Nanobody mutants against a steroid delta-isomerase

The target was a steroid delta-isomerase from Alphaproteobacteria.

Target sequence: MTSPDQMVRAVQSYVEAFDKGDPEMVVALFAADATVEDPVGTPPHVGHEAIRAFYTKSMQTGAKLHLDGPVRVAGDTAAFAFHVGFAKPGMQVDVIDLFRFGPDGKVVSMQAFFGPTNMKGF

Starting nanobody, numbered sequentially along the chain: EVQLVESGGGLVQAGESLRLSCAASGSLGITYLIGWYRQPPGKQREGVAAILIIGLAIYAESVKGRFAISKANAKNTVYLQMNSLRPEDTAVYYCKVIQPDGSYWGQGTQVTVSS

Modelled complex:
């Protein structure tokens, strides 16, 4: 069972990965067959190769994640609100992510919640 | 520096379809967004549909289910398929690209939908 502290540290590592522009730091958080649904309502990215490709593209924007409050943890799930800044000023996306952890402490699924009403400067 | 040329506009009757094309010339490097905006008569320019760098297609609520954006990577061309057109879709339609160095607009193509 993944502890609350382990879940919070995983979220912090996810944020740090964007600070460093390092998609391998993101991939390392996920189980080998994990899914990333970003945003919810779109086909998920499945497995490390697809997840790496997705985050490599998103990091090309100079994306930086800024937590908008504490990470919430319940059961095997961490939920956190944040906004995304970009290298191009004036653009922002407001997002909530859910990370669901497996028994080995890896993220087995991730869902990101945002839509057009959460996008500014586009 | 990116140059954008729209085509495919015209006059159609309500309920008909049109397909707009936007050809990008020049260096099409990292592109945060490529998409379509429109300016209805006497109104401000508004977003219609776009594809984000992560591959996500987004739509204005007023066109969702009727319009479809697609991209032909080999041709540096983005398309807007506009089905079930309504008089309120009448506007000049602009292609837009957002890149790290700035935003680029085409000159626009007129779409007029008569009742």

Every structure described here, and every gain, loss or lack of change, was a computational estimate rather than a measurement.

1. Q99E and P100L, made in CDR3 of the starting design, were predicted to weaken binding. Both new residues formed backbone hydrogen bonds to target K88, and L100 also lay against target A87 and K88, while binder I54 lost target S58. The added contacts did not explain the decline. The starting sequence remained the working design.

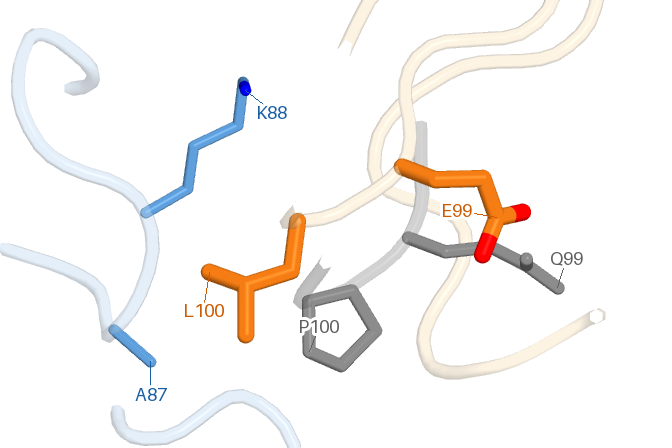
P100L and Q99E beside target A87 and K88, with old side chains in gray, new ones in orange and target residues in blue. The close-ups each come from a single predicted structure, whose polar contacts are dashed; the text goes by what most predictions agree on, which may be fewer bonds.

2. With I53V and I54V in CDR2 and K96G in CDR3, the nanobody was much less likely to bind, by the model. No reliable complex emerged. The isoleucines had touched target T61, F54 and S58, whereas K96 had only grazed target F122. Shorter side chains may have loosened the fit, or glycine may have unsettled CDR3.

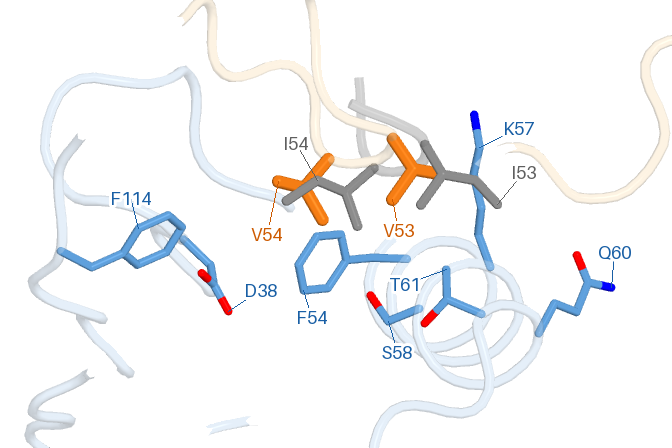
I54V and I53V near target F54, S58 and T61.

3. L52Y, I53F and G55D in CDR2, with S103T in CDR3, were predicted to strengthen binding. Y52 kept the leucine's contacts with target M119 and F122, and F53 reached beyond target T61 to F86 and F122. D55 formed a salt bridge with target K57, while T103 stayed peripheral. Broader aromatic packing and the charge pair plausibly outweighed the loss of binder Y37's hydrogen bond to target F122. This became the working design.

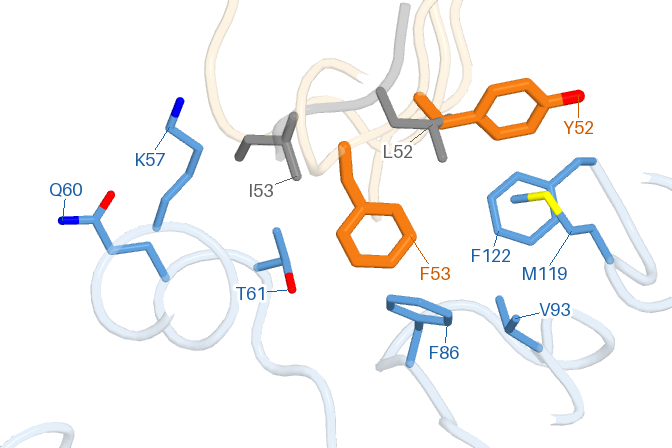
I53F and L52Y among target T61, F86, M119 and F122.

4. The mutant combining I30L in CDR1, I58F in CDR2 and P100L in CDR3 came out ahead in the prediction. Where I58 had touched only target P116, the flat ring of F58 covered target F114, G115, P116 and M119. L30 kept its contact with target T61. L100 settled against target A87 and K88, and binder Q99 gained a backbone hydrogen bond to that lysine. Since P100L also appeared in mutant 1, it was no guarantee of improvement. All three mutations joined the working design.

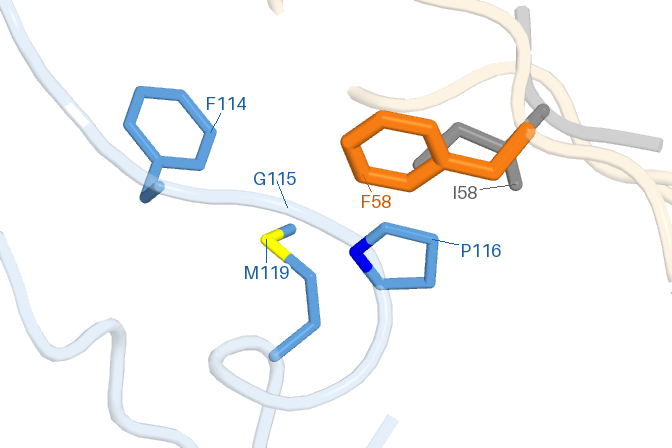
I58F against target F114, G115, P116 and M119.

5. F53L and I54T in CDR2 were predicted to be roughly neutral. L53 kept target F86 and exchanged T61 for F122, while T54 gave up the isoleucine's contact with target F54. This suggested that leucine could serve at 53 and that the packing at 54 was dispensable. The working design was unchanged.

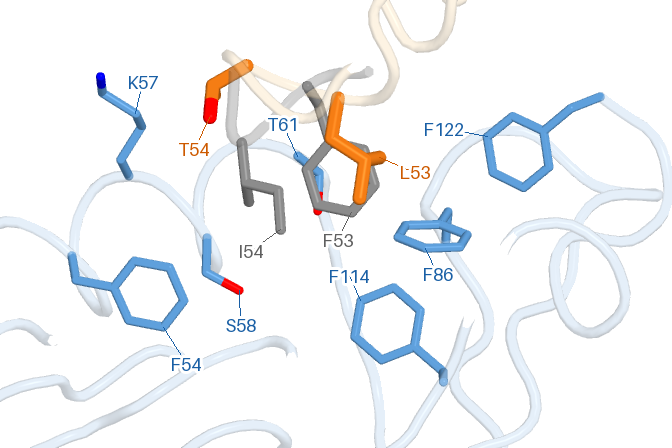
F53L and I54T near target F54, T61, F86 and F122.

6. L100D and G102K in CDR3 were expected to reduce affinity. D100 lost the leucine's packing against target A87 and K88 without forming a salt bridge, and binder Q99 lost its hydrogen bond. K102 remained marginal, and binder K96 gained a hydrogen bond to the target F122 backbone. Nonpolar contact with the lysine's long side chain seemed more useful than a nearby negative charge.

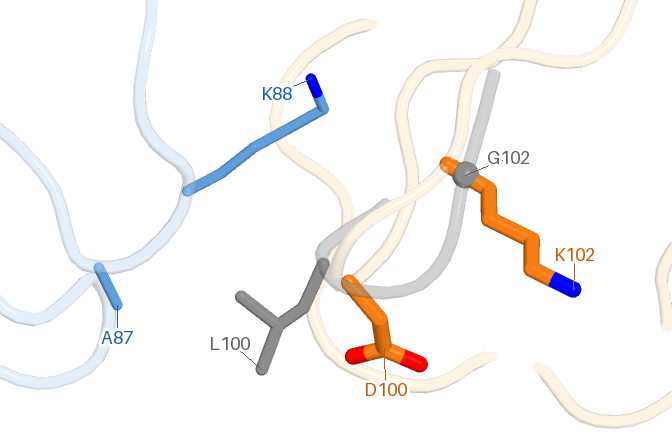
L100D and G102K beside target A87 and K88.

7. Y32K in CDR1, together with I54F, F58R and Q99M, was predicted to be strongly deleterious. The model could not place this mutant with confidence. Y32 had hydrogen-bonded to the backbone of target T61 and touched target T61, F86, K88 and M91. Replacing both it and F58 with positive charges probably suited their largely nonpolar sites poorly.

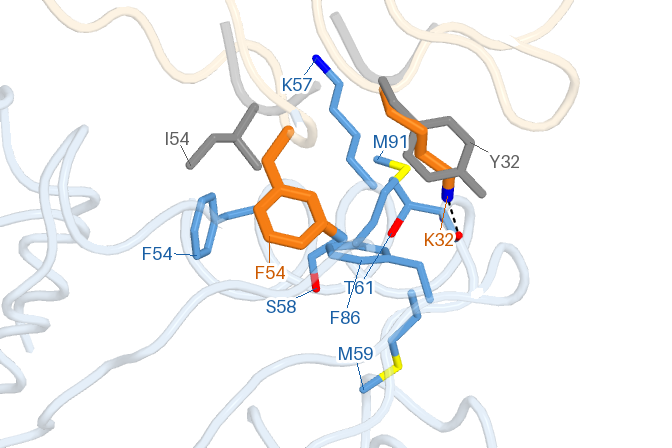
Y32K and I54F near target F54, T61, F86 and M91.

8. Y32M in CDR1 and L56W in CDR2 came out behind in the prediction. M32 retained much of the packing but lost target K88 and, lacking a hydroxyl, the hydrogen bond to target T61. W56 added target T42 and G115 to the leucine's P39 and F114, but binder F58 lost F114, perhaps through crowding. Binder Q99 also lost its hydrogen bond.

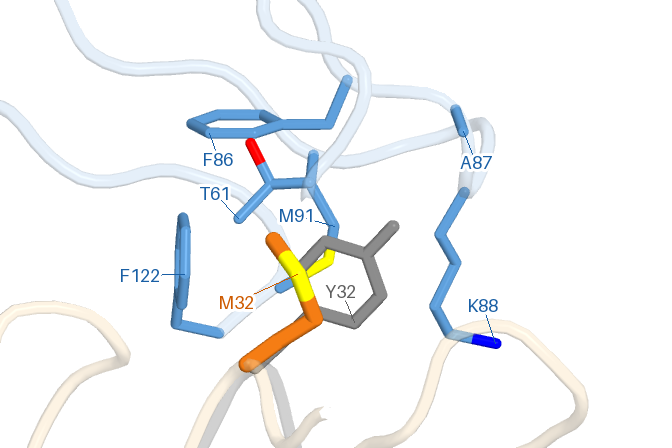
Y32M among target T61, F86, K88 and M91.

9. Y52K and I54M in CDR2, with T103S in CDR3, were predicted to weaken binding sharply. K52 still touched target M119 and F122, but brought a charge to a hydrophobic surface, a likely cost. M54 added target K57 and S58, and S103 had no lasting contact. Binder F53 moved from target T61 toward V93, F114 and M119, while binder F58 lost target F114 and G115.

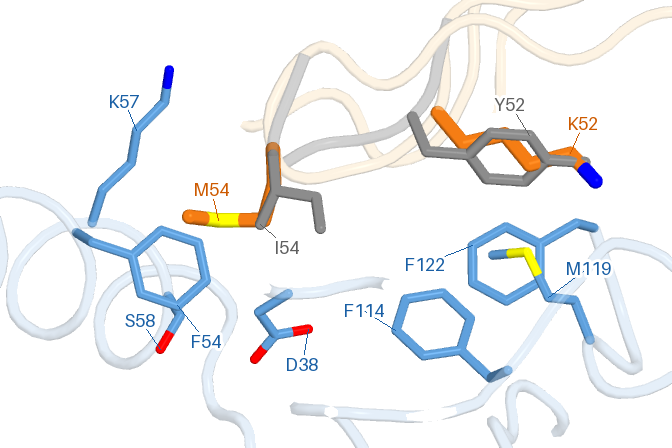
I54M and Y52K near target F54, K57, S58, M119 and F122.

10. D55E in CDR2, with L100I and T103G in CDR3, was expected to reduce affinity greatly. E55 kept the salt bridge to target K57, I100 still met target A87 and K88, and G103 lost only a faint contact. Binder F58 let go of target F114 and binder Q99 lost its hydrogen bond, but these changes hardly accounted for so large a drop.

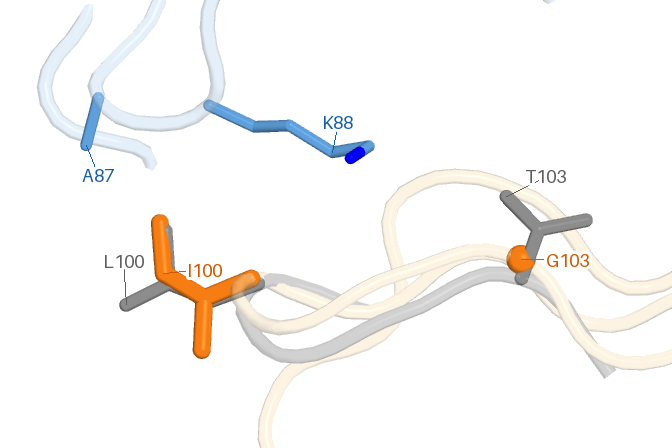
L100I and T103G beside target A87 and K88.

11. Y32E, Y52W, F58Y and L100Y, spread over all three CDRs, left the nanobody far less likely to bind, by the model. Its position on the target was uncertain. Glutamate removed the ring that had lain against target F86 and M91, and the other mutations enlarged side chains already in contact. Either lost packing or crowding could have been responsible.

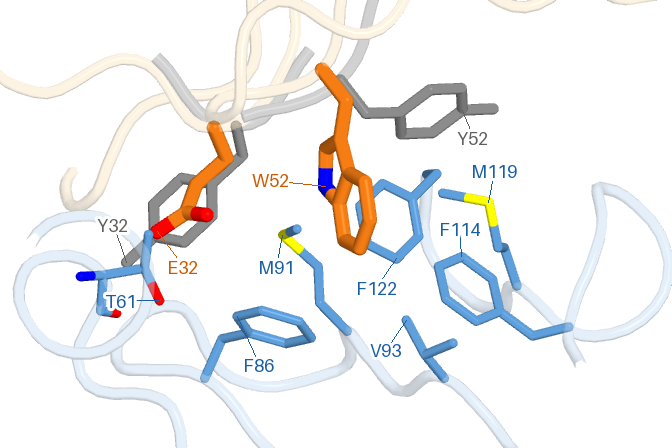
Y32E and Y52W near target T61, F86, M91, M119 and F122.

12. The combination of Y32D, Y52V, F58I and L100D fell far behind in the prediction. The nanobody shifted on the target, and D32 kept only a glancing contact with target K88. V52 still met target M119 and F122, while I58 lost target F114 and G115 and picked up P39. D100 now formed a salt bridge with target K88, which apparently could not make up for three lost aromatic rings.

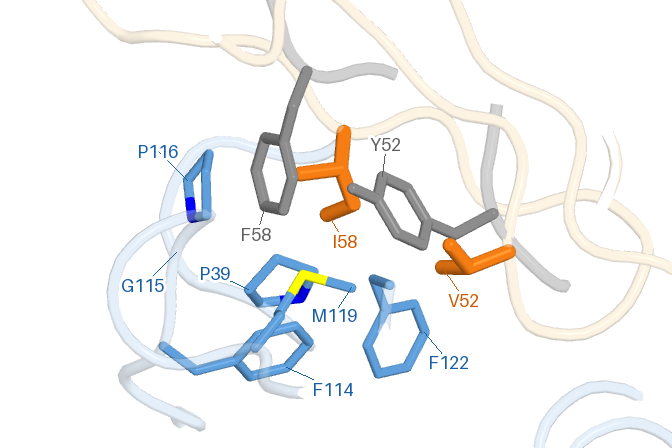
F58I and Y52V near target P39, F114, G115, P116, M119 and F122.

13. I98L and L100F in CDR3 were predicted to be deleterious. L98 touched the same target residues as the isoleucine: K88, M91 and F122. F100 kept target A87 and K88 and added a backbone hydrogen bond to the lysine. With no contact lost, the cause was unclear, though side-chain shape may have mattered.

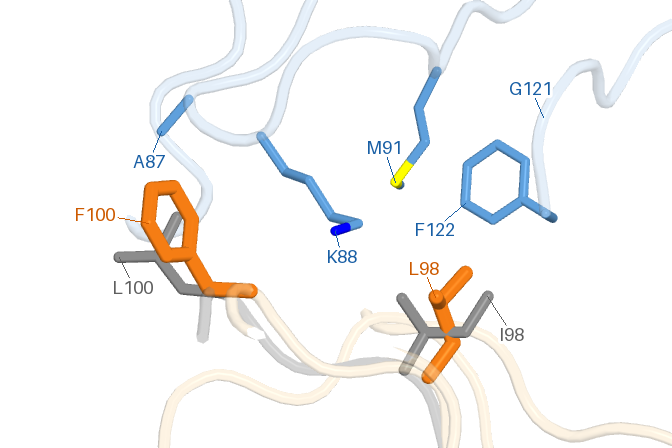
I98L and L100F beside target A87, K88, M91 and F122.

14. F53V and F58W in CDR2, with T103D in CDR3, were predicted to weaken binding. V53 kept target T61 but no longer reached F86, and the larger W58 held only target P116 from the phenylalanine's patch. D103 gained a salt bridge to target K88. Again, a charge pair with this lysine did not appear to repay lost packing.

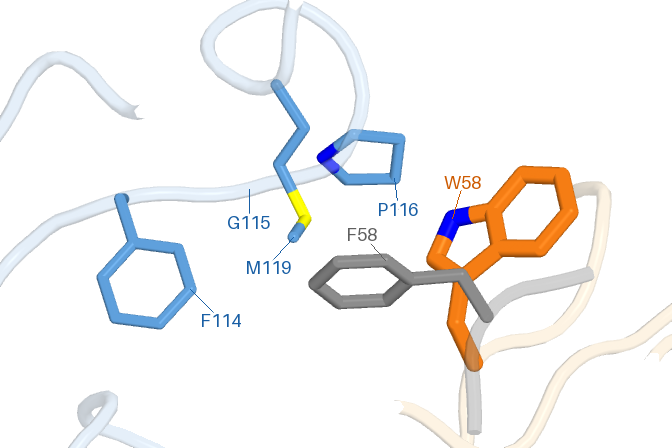
F58W beside target F114, G115, P116 and M119.

15. F53I and F58I, restoring two starting residues in CDR2, were expected to reduce affinity. I53 lost target F86, and I58 lost target F114 and G115, although binder L100 gained a backbone hydrogen bond to target K88. This reversal supported the value of the two phenylalanines as a pair, without separating their contributions.

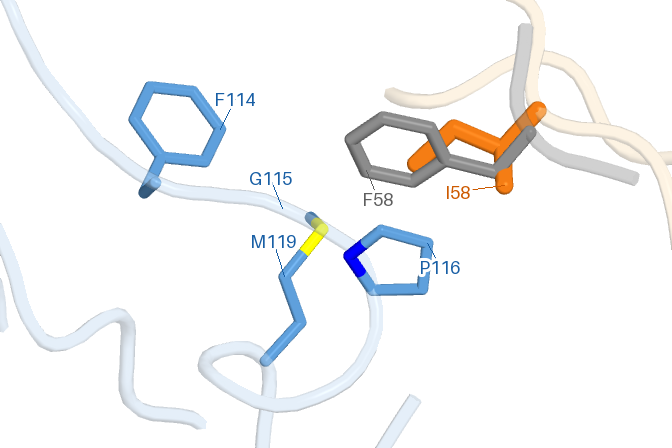
F58I beside target F114, G115, P116 and M119.

16. Y32A, F53V, I98L and G102M were predicted to be highly deleterious. No dependable binding arrangement was found. Y32 in CDR1 and F53 in CDR2 had both touched target T61 and F86, so shrinking them together probably left that surface poorly covered. The part played by the two CDR3 mutations was unresolved.

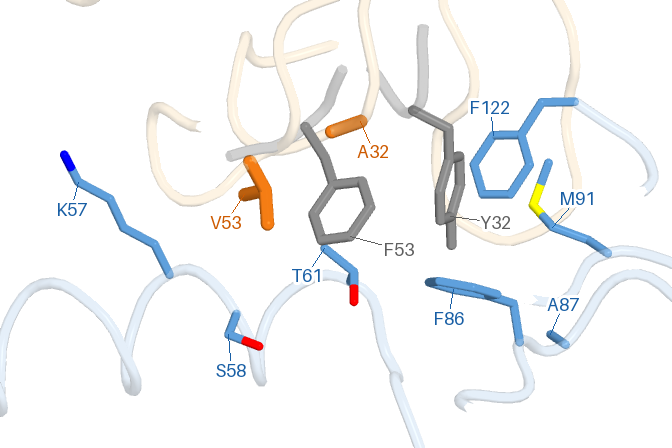
Y32A and F53V near target T61, F86 and M91.

17. With Y32L in CDR1 and K96R in CDR3, the nanobody was less likely to bind, by the model. L32 kept target T61, K88 and M91 but lost F86 and the hydrogen bond to the T61 backbone. R96 was as peripheral as the lysine had been, which pointed to the missing tyrosine as the likelier cause.

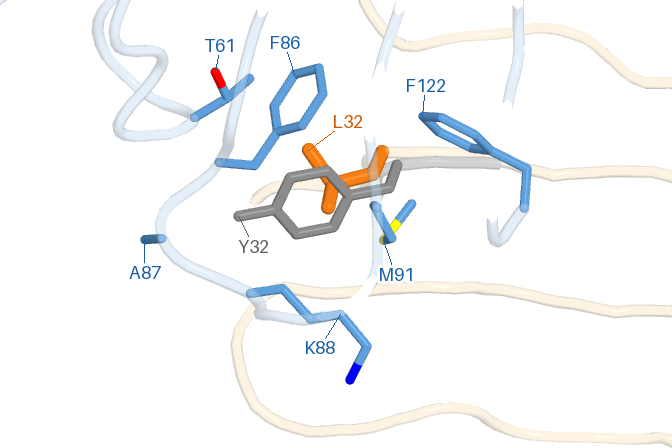
Y32L among target T61, F86, K88 and M91.

18. I54G in CDR2 and D101Y in CDR3 were expected to enhance affinity. G54 gave up target F54 and only brushed target K57, while Y101 made slight contact with target K88. The larger change was at binder F53, which left target T61, gained M119 and F122, and formed a backbone hydrogen bond to K57. Glycine's flexibility may have let CDR2 settle closer, though D101Y could also have contributed. This became the working design.

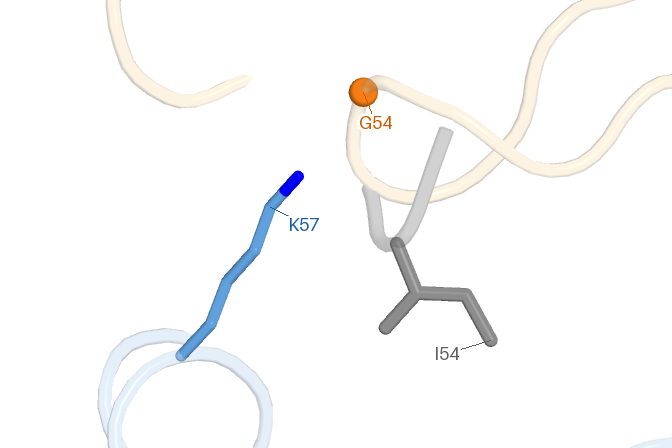
I54G beside target K57, with the old binder laid onto the new pose.

19. Y32H and L33K in CDR1, with I98L in CDR3, were predicted to weaken binding substantially. H32 kept the hydrogen bond to target T61, but lost the tyrosine's hydrogen bond to target K88 and its packing against both residues. K33 gained a hydrogen bond to the target F122 backbone, but placed a charge where leucine had met that residue, a possible penalty. L98 kept the isoleucine's contacts, while binder F58, Q99 and L100 each lost one.

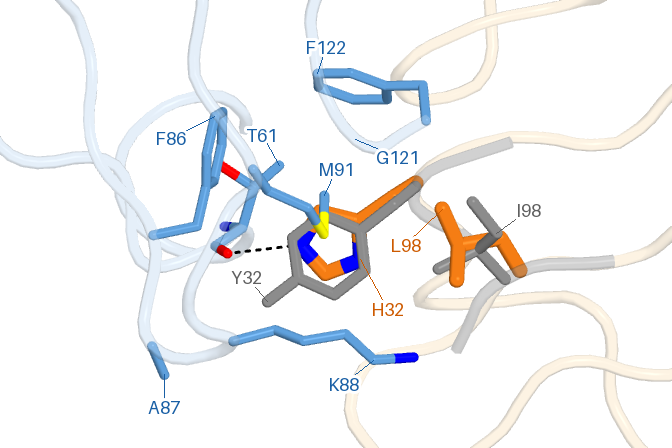
Y32H and I98L among target T61, F86, K88, M91 and F122.

The best design was mutant 18, which came out far ahead of the start in the prediction and had a confidently modelled interface. It carried I30L, L52Y, I53F, I54G, G55D, I58F, P100L, D101Y and S103T.

Final sequence: EVQLVESGGGLVQAGESLRLSCAASGSLGLTYLIGWYRQPPGKQREGVAAIYFGDLAFYAESVKGRFAISKANAKNTVYLQMNSLRPEDTAVYYCKVIQLYGTYWGQGTQVTVSS

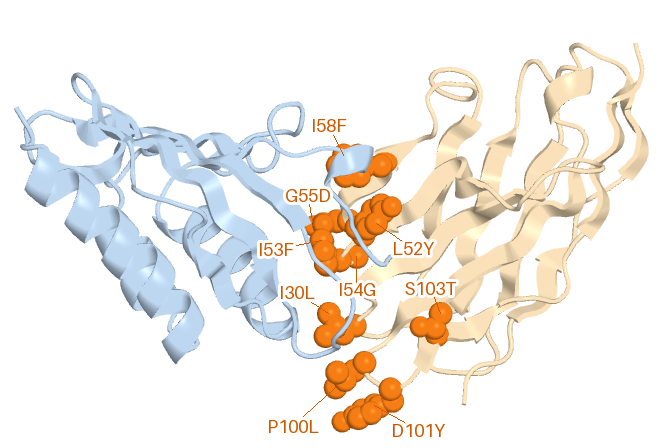
The whole final complex, with the target in pale blue, the binder in pale orange and side chains that differ from the start as orange spheres.

The predictions favored a largely hydrophobic, aromatic binding face, although mutations were always tested in groups and individual preferences remained inferences. Tyrosine suited binder position 32, covering target T61, F86, K88 and M91 while hydrogen-bonding to the backbones of T61 and K88. Every mutant that replaced it fell behind. In CDR2, the model favored tyrosine at 52 and phenylalanine at 53 against target M119 and F122, with position 53 also reaching target F86. Leucine was tolerated at 53, whereas mutants with valine or isoleucine there fared worse. Phenylalanine at 58 best covered target F114, G115, P116 and M119.

Around these rings, the favored design had glycine at 54 and aspartate at 55, paired with target K57. Aliphatic side chains completed the interface: binder L30 against target T61, L33 against F122, L56 against P39 and F114, I98 against K88, M91 and F122, and L100 against A87 and K88.

The predictions argued against charges at binder positions 32, 33, 52 and 58, against larger rings at 52, 56, 58 and 100, and against trading nonpolar packing for a salt bridge to target K88. That lysine appeared better served by hydrophobic contact and by backbone hydrogen bonds from binder Q99 and L100.